# A minibinder against a molybdenum cofactor biosynthesis protein

The target in this study was a molybdenum cofactor biosynthesis protein from Verrucomicrobiota, or possibly one domain of it. Its site combined loops, strands and helical segments, offering nonpolar side chains, accessible backbone and acidic residues.

Target sequence: MCVRKPIETLAIYVSEGHNFRGHHGGVPGTHPIIECESAELVAGKGIVGDRYFGFKEDYKAQVTFFDQAVHNEVCREFGAGLLPLGYRRNVLLSGVDLNTLIGKQFAIDGMVFQGTEECVPCHWMNDAMAHGVEDFLKGRGGLRTKVIEGGTLRVGPGTIEILGSE

The starting design was an 89-residue helical minibinder: GLTRAERIIRSRAAPLQQFPISFDDPELREFMRRARQALARGDFDEAARQAQRAFAKAEEMNDPKYYPQAGQVFLFVSEARSLARRQRQ

In silico complex, binder last:
């Protein structure tokens, strides 16, 4: 049975390469996180211009999503003004519980994704966001996906259609 | 009133202005003071440039007590650059 409902893409983030930590002696900030109004998605590869585009065959995290509602909870617990690009997910989305999409195909405005697994929070979030964020996000760190049918993803209101298990 | 682009810039700049970054190192504090000053006047390129200097110094020092702040400054730089791009469009 298909479930169809409104959602909103609140932000799209990409990064062309490795960031600052772990590159002692390197040029700081050479691969900033870039916020985009739209992104080109290519089936089997991910987001054009993102560091994981075409990373490897059948990669489970071609596009990653984060839930705006979860970000709101982080702000309530750890303080206003935290920047959601610090989660290092590609798409900030509202209107759907991302964990319900694990193991399912879903469409956003005609682009089709396969939810593969949760994005497990990592220790780095304690540095980038706030101390304790990693533990706070356990079980709700976001969604890893594969792109099944590509297109142009745009910031703004849209529709999700849940197509069921693969 | 404000255009859509101006509303987006304002809504994204406000959290950045409040983003909590502090250093006990005088030079790092000065770079961030300059970055925030530039941000307050809407000079997002200069805000990013000064914050990048703070990031570079924090990385050069490689002192574990600054690792969280260096990560926060990196996010500041990234957001300021995004705002600069939007402003040029």
């Amino acid at each position: 049975m298909c479930v169809r409902k409104p959602i909103e893409t609140l932000a799209i983030y990409v990064s062309e390469g490795h960031n600052f930590r772990g590159h002692h002696g390197g040029v700081p900030g050479t691969h900033p996180i870039i916020e985009c109004e739209s992104a080109e998605l290519v089936a089997g590869k991910g987001i054009v211009g993102d560091r994981y585009f075409g990373f490897k065959e059948d990669y489970k995290a071609q596009v990653t999503f984060f839930d705006q509602a979860v970000h709101n909870e982080v702000c309530r617990e750890f303080g206003a003004g935290l920047l959601p690009l610090g989660y290092r997910r590609n798409v900030l989305l509202s209107g759907v519980d991302l964990n319900t999409l694990i193991g399912k195909q879903f469409a956003i405005d005609g682009m089709v994704f396969q939810g593969t697994e949760e994005c497990v929070p990592c220790h780095w979030m304690n540095d980038a966001m706030a101390h304790g964020v990693e533990d706070f996000l356990k079980g709700r760190g976001g969604l890893r996906t594969k792109v099944i049918e590509g297109g142009t993803l745009r910031v703004g209101p849209g529709t999700i259609e849940i197509l069921g298990s693969e | 009133g404000l255009t859509r682009a101006e509303r987006i810039i304002r809504s994204r700049a406000a959290p950045l202005q409040q983003f909590p970054i502090s250093f006990d190192d005088p030079e790092l504090r000065e770079f961030m003071r300059r970055a925030r000053q530039a941000l307050a006047r809407g000079d997002f390129d200069e805000a990013a440039r000064q914050a990048q200097r703070a990031f570079a110094k924090a990385e050069e020092m490689n002192d574990p007590k600054y690792y969280p702040q260096a990560g926060q400054v990196f996010l500041f730089v990234s957001e300021a650059r995004s705002l600069a791009r939007r402003q040029r469009q």

In the starting model, binder helix 1 and the following loop lay against target G81 to L83. Helix 3 reached target P28, while helix 4 met the target stretch from H31 to E37 and a patch formed by L85, G86 and A128.

All structures and outcomes here reflect a computed view of the interface, not laboratory measurements. Each mutant carried one edit to the binder and was compared with the running best, initially the starting design.

## 1. Mutant R4->L

The R4->L mutation was predicted to compromise affinity for the target. Binder R4, in helix 1, had no steady target contact, yet with leucine the binder could not be placed confidently. The starting contacts did not explain the loss, and arginine was kept.

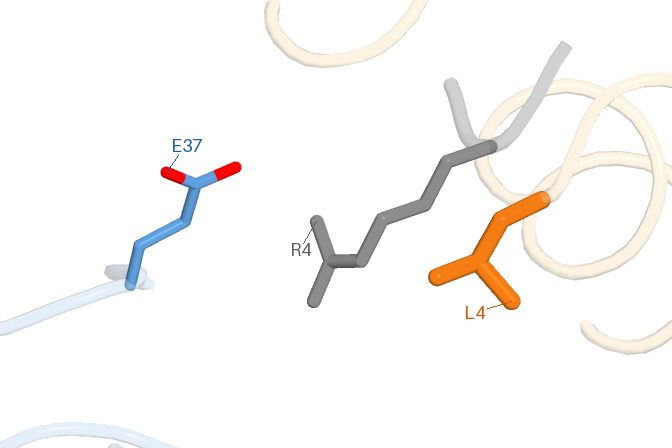
Binder edit R4->L with target E37, showing the old side chain in gray, the new one in orange and the target in blue. Dashes in these pictures mark polar contacts in a single prediction; some don't hold up in repeat predictions, and the text doesn't count them.

## 2. Mutant Q52->W

The Q52->W variant of the binder lost predicted affinity. Binder Q52, in helix 3, made no lasting contact, and the mutant had no well-defined binding mode. The bulky indole may have been hard to accommodate, though no contact showed this. The edit was dropped.

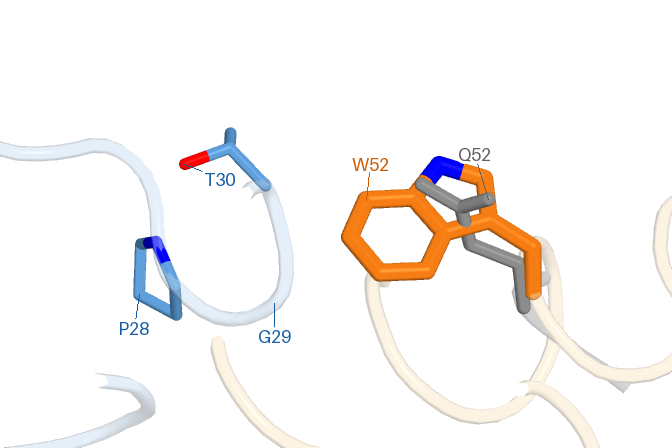
Binder edit Q52->W with target P28, G29 and T30.

## 3. Mutant E79->N

For E79->N, the direction of predicted binding was downward. Binder E79, in helix 4, sat close to the like charge of target E35, so a neutral amide might have relieved repulsion. Instead the modelled complex became uncertain, suggesting that glutamate offered something, perhaps reach or helix stability, that outweighed the repulsion. E79 stayed.

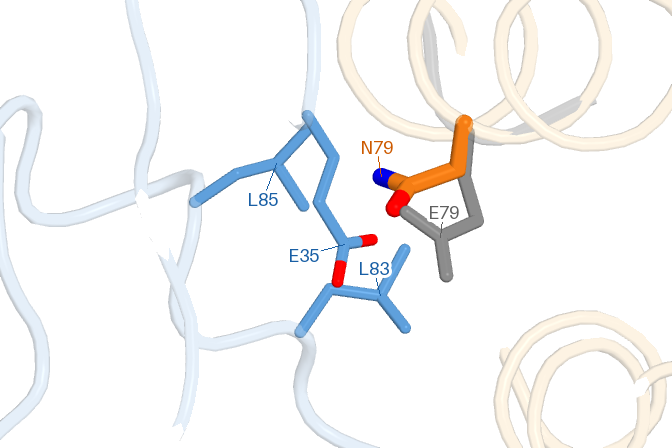
Binder edit E79->N, laid onto the earlier design's pose, with target E35, L83 and L85.

## 4. Mutant R12->N

In the R12->N variant, predicted recognition of the target was poorer. Binder R12 formed a salt bridge from helix 1 to target E35. Asparagine, shorter and uncharged, could not supply that pairing, which may explain why no convincing complex emerged. Arginine was retained.

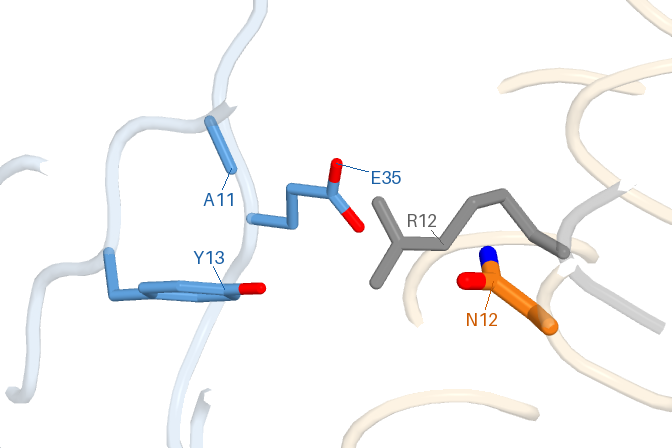
Binder edit R12->N, laid onto the earlier design's pose, with target A11, Y13 and E35.

## 5. Mutant L75->S

The L75->S mutation compromised computed affinity and was set aside. Binder L75, in helix 4, nestled against target L85, G86 and A128, whereas the mutant had no reliable placement. A small, polar serine probably covered this nonpolar patch poorly.

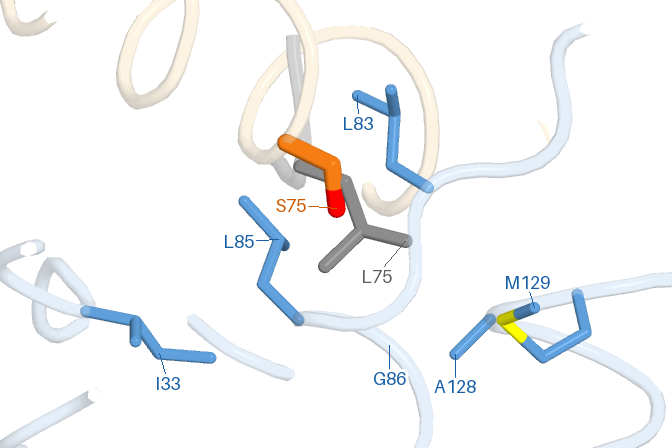
Binder edit L75->S with target residues including L85, G86 and A128.

## 6. Mutant F74->E

The F74->E variant was predicted to lose affinity. Binder F74, in helix 4, lay against target N19, F20, H31, P32 and I33. With glutamate the binding geometry was uncertain, plausibly because burying a carboxylate there would strip away its water without providing a countercharge. The edit was not kept.

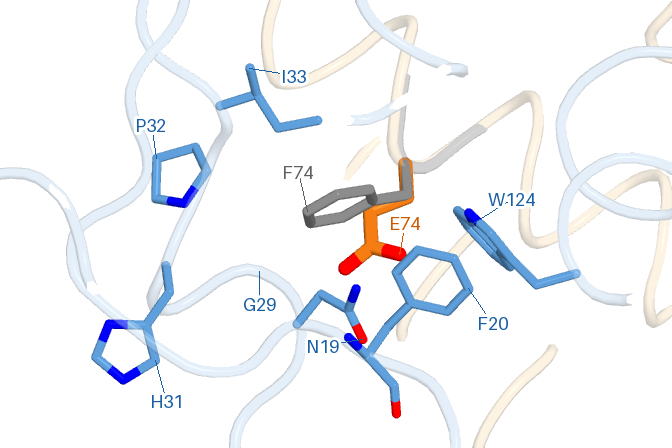
Binder edit F74->E, laid onto the earlier design's pose, with target residues including N19, F20, H31, P32 and I33.

## 7. Mutant E60->Q

For E60->Q, predicted binding showed no clear movement. Neither glutamate nor glutamine at this helix 3 position engaged the target steadily, consistent with a charge that mattered little to recognition. Elsewhere, binder F74 lost its contact with target F20 at no evident cost. The starting design remained the running best.

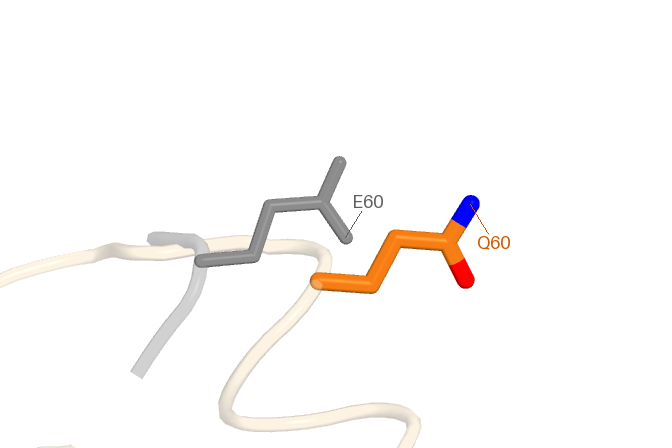
Binder edit E60->Q, with no target residue close enough to be drawn.

## 8. Mutant N62->Y

In the N62->Y variant, modelled recognition was poorer. Binder N62, in the loop between helices 3 and 4, had no steady partner on the target, yet tyrosine left the complex poorly defined. The starting contacts offered no explanation, and asparagine stayed.

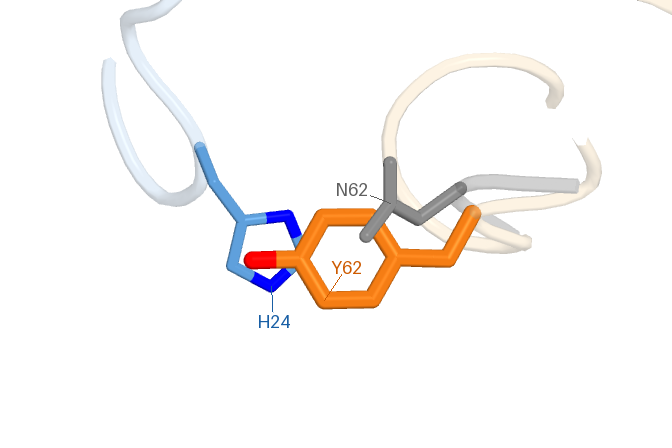
Binder edit N62->Y, laid onto the earlier design's pose, with target H24.

## 9. Mutant F19->I

The F19->I mutation reduced predicted affinity and was discarded. Binder F19, in the loop after helix 1, rested on target L82 and L83. Isoleucine preserved the nonpolar character but gave no dependable binding mode, suggesting that the ring's reach or flat shape mattered.

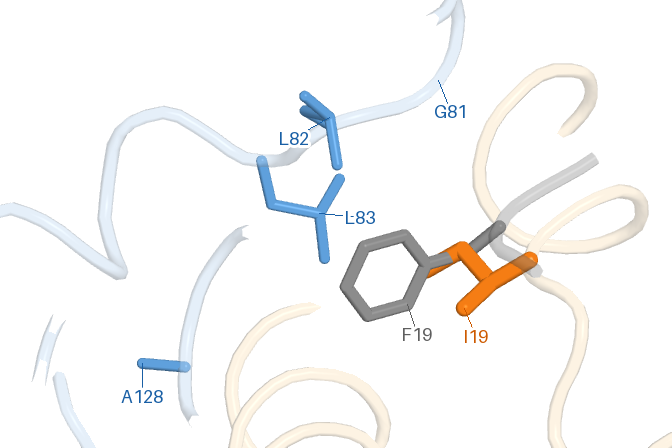
Binder edit F19->I with target G81, L82, L83 and A128.

## 10. Mutant L16->K

The L16->K variant lost computed affinity. Binder L16, in helix 1, made a hydrophobic contact with target L83. Lysine left the binder's position in doubt, probably because its charged tip was a poor partner for a leucine side chain. L16 was retained.

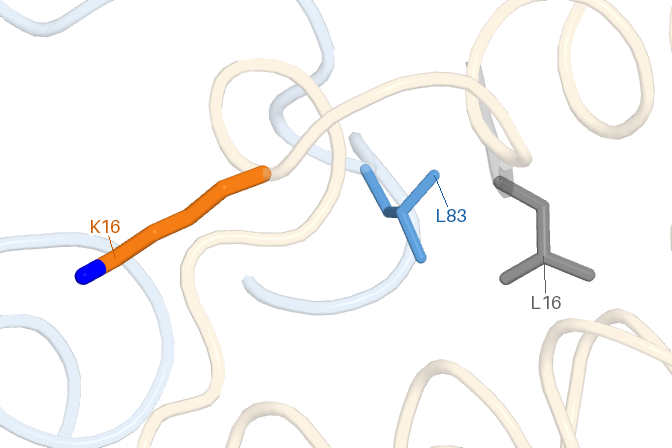
Binder edit L16->K, laid onto the earlier design's pose, with target L83.

## 11. Mutant S78->D

With S78->D, predicted binding moved downward. Binder S78, in helix 4, fitted against target I33 and hydrogen-bonded to its backbone, while the mutant could not be placed with confidence. Aspartate, larger, charged and lacking the hydroxyl donor, may not have suited so close an approach. Serine stayed.

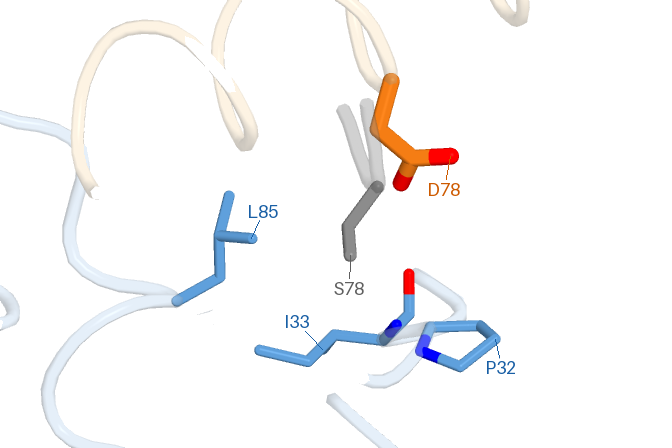
Binder edit S78->D with target P32, I33 and L85.

## 12. Mutant R85->S

In the R85->S variant, recognition was predicted to be poorer. Binder R85 reached from helix 4 to hydrogen-bond with the backbone of target E35. Serine was probably too short to span that gap, and no clear bound arrangement emerged. The edit was dropped.

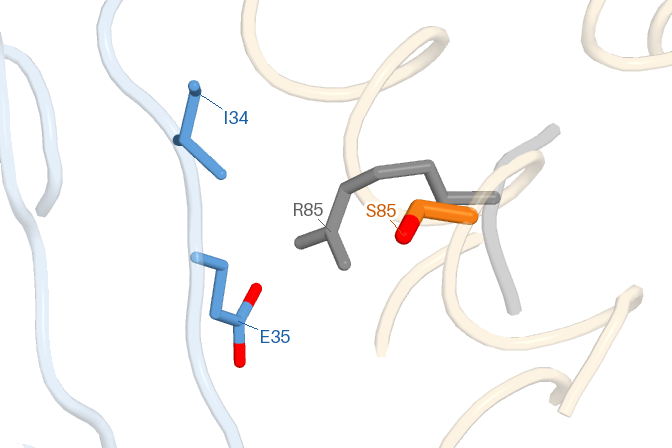
Binder edit R85->S with target I34 and E35.

## 13. Mutant F74->M

The F74->M mutation greatly boosted predicted affinity. Where the binder's phenylalanine on helix 4 had touched target N19, F20 and H31 to I33, methionine rested on P32 alone. New contacts appeared elsewhere: binder F55 met target V27, binder Y67 met target P28, and binder S82 gained a hydrogen bond to target E35.

A slimmer, flexible side chain may have let the surrounding surfaces settle together while remaining nonpolar, as glutamate had not. The number of neighbours at one position was thus a poor guide to the whole interface. This mutant became the running best.

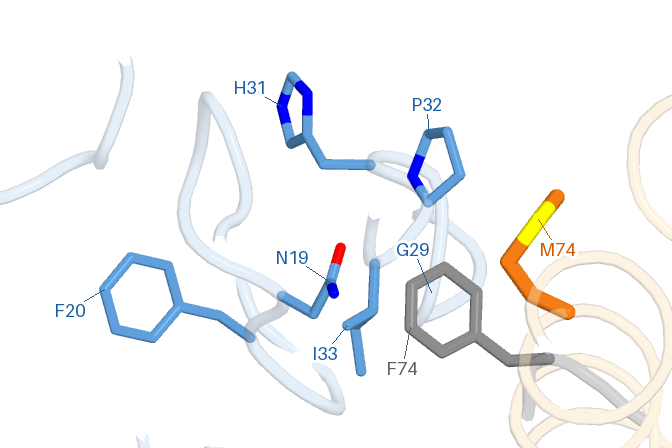
Binder edit F74->M with target N19, F20, G29, H31, P32 and I33.

## 14. Mutant P15->D

The P15->D variant, built on the M74 design, made a large gain in predicted affinity. Binder P15, in helix 1, had simply rested against target G81. Aspartate kept that contact and added a hydrogen bond to the glycine's backbone, although binder R86 lost its salt bridge with target E37.

Glycine leaves its backbone accessible to short polar side chains, and the new bond may have anchored helix 1. Removing proline from a helix could also have helped. The mutant became the running best, carrying both M74 and D15.

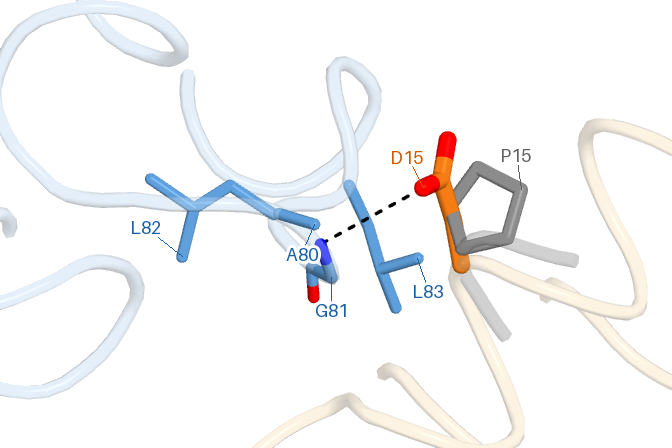
Binder edit P15->D with target A80, G81, L82 and L83.

## 15. Mutant P68->S

For P68->S, the direction of predicted binding was steeply downward. Binder P68, early in helix 4, only grazed target D127, yet serine left no trustworthy model of the complex. So slight a contact did not explain the loss; proline's rigidity may have shaped the start of the helix. The running best was unchanged.

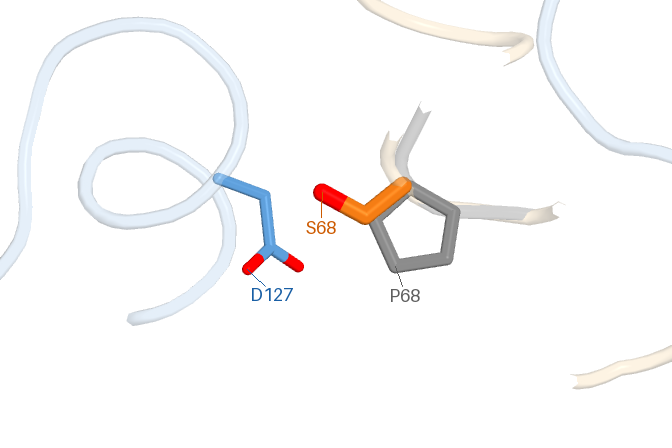
Binder edit P68->S, laid onto the earlier design's pose, with target D127.

## 16. Mutant E79->K

In the E79->K variant, predicted recognition was far poorer. In the running best, binder E79 on helix 4 remained near target E35 and also lay against target L83 and L85. Lysine might have turned repulsion into attraction, but the binding mode became uncertain. Since asparagine had also fared worse, glutamate's particular fit, or its role within the binder, probably mattered more than the nearby like charge. E79 was kept.

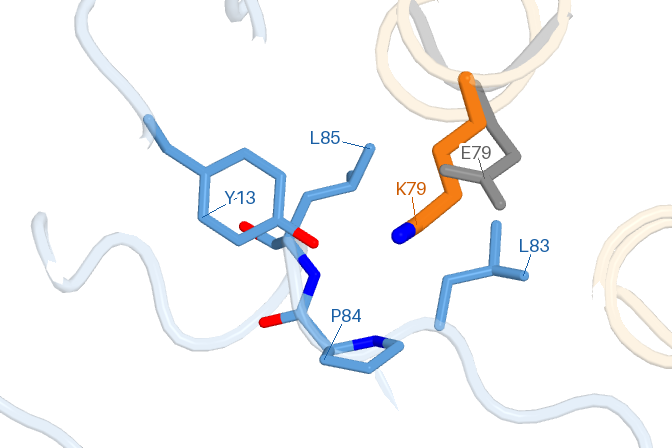
Binder edit E79->K, laid onto the earlier design's pose, with target Y13, L83, P84 and L85.

## The resulting design

The best design overall was mutant 14, combining F74->M and P15->D: GLTRAERIIRSRAADLQQFPISFDDPELREFMRRARQALARGDFDEAARQAQRAFAKAEEMNDPKYYPQAGQVMLFVSEARSLARRQRQ

Its predicted binding was far better than that of the starting design, and its interface was modelled with confidence. Binder F55, E59 and Y67 gathered around target V27, and Y67 hydrogen-bonded to the backbone of target G25 and G26. Some initially unengaged positions now had partners: binder R4 formed a salt bridge with target E8, and binder N62 bonded to the backbone of target G25. Binder R85 no longer made a steady contact.

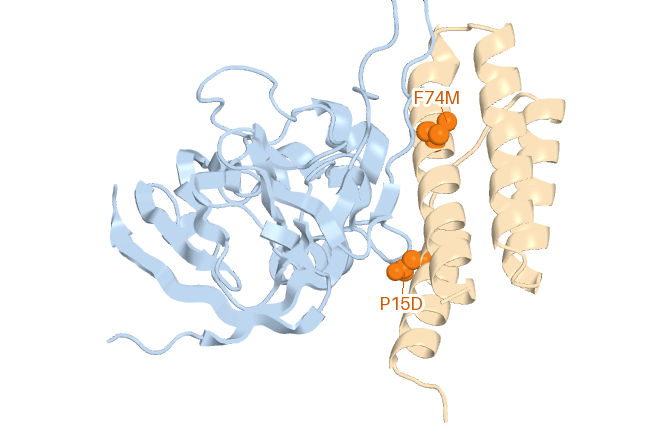
The whole final complex, with the target pale blue, the binder pale orange and the changed side chains, D15 and M74, as orange spheres.

## What this target wants from a binder

The predictions favored nonpolar side chains over the target's nonpolar patches: binder L16 and aromatic F19 against target L83, and binder L75 against target L85, G86 and A128. At binder position 74, beside target G29 and P32, they strongly preferred flexible methionine to phenylalanine.

They also favored short polar side chains where target backbone was accessible, with binder D15 at target G81 and binder S78 at target I33. Acidic target E35 was met by salt bridges from binder R12 and R86 and a hydrogen bond from binder S82, although of these only R12 was tested.

On the binder, the predictions argued against lysine at 16, acidic residues at 74 or 78, isoleucine at 19, serine at 75, bulky aromatics at 52 or 62, and shorter, neutral replacements for R4, R12 or R85. They also favored keeping P68 and E79, even though their contacts alone made both look replaceable.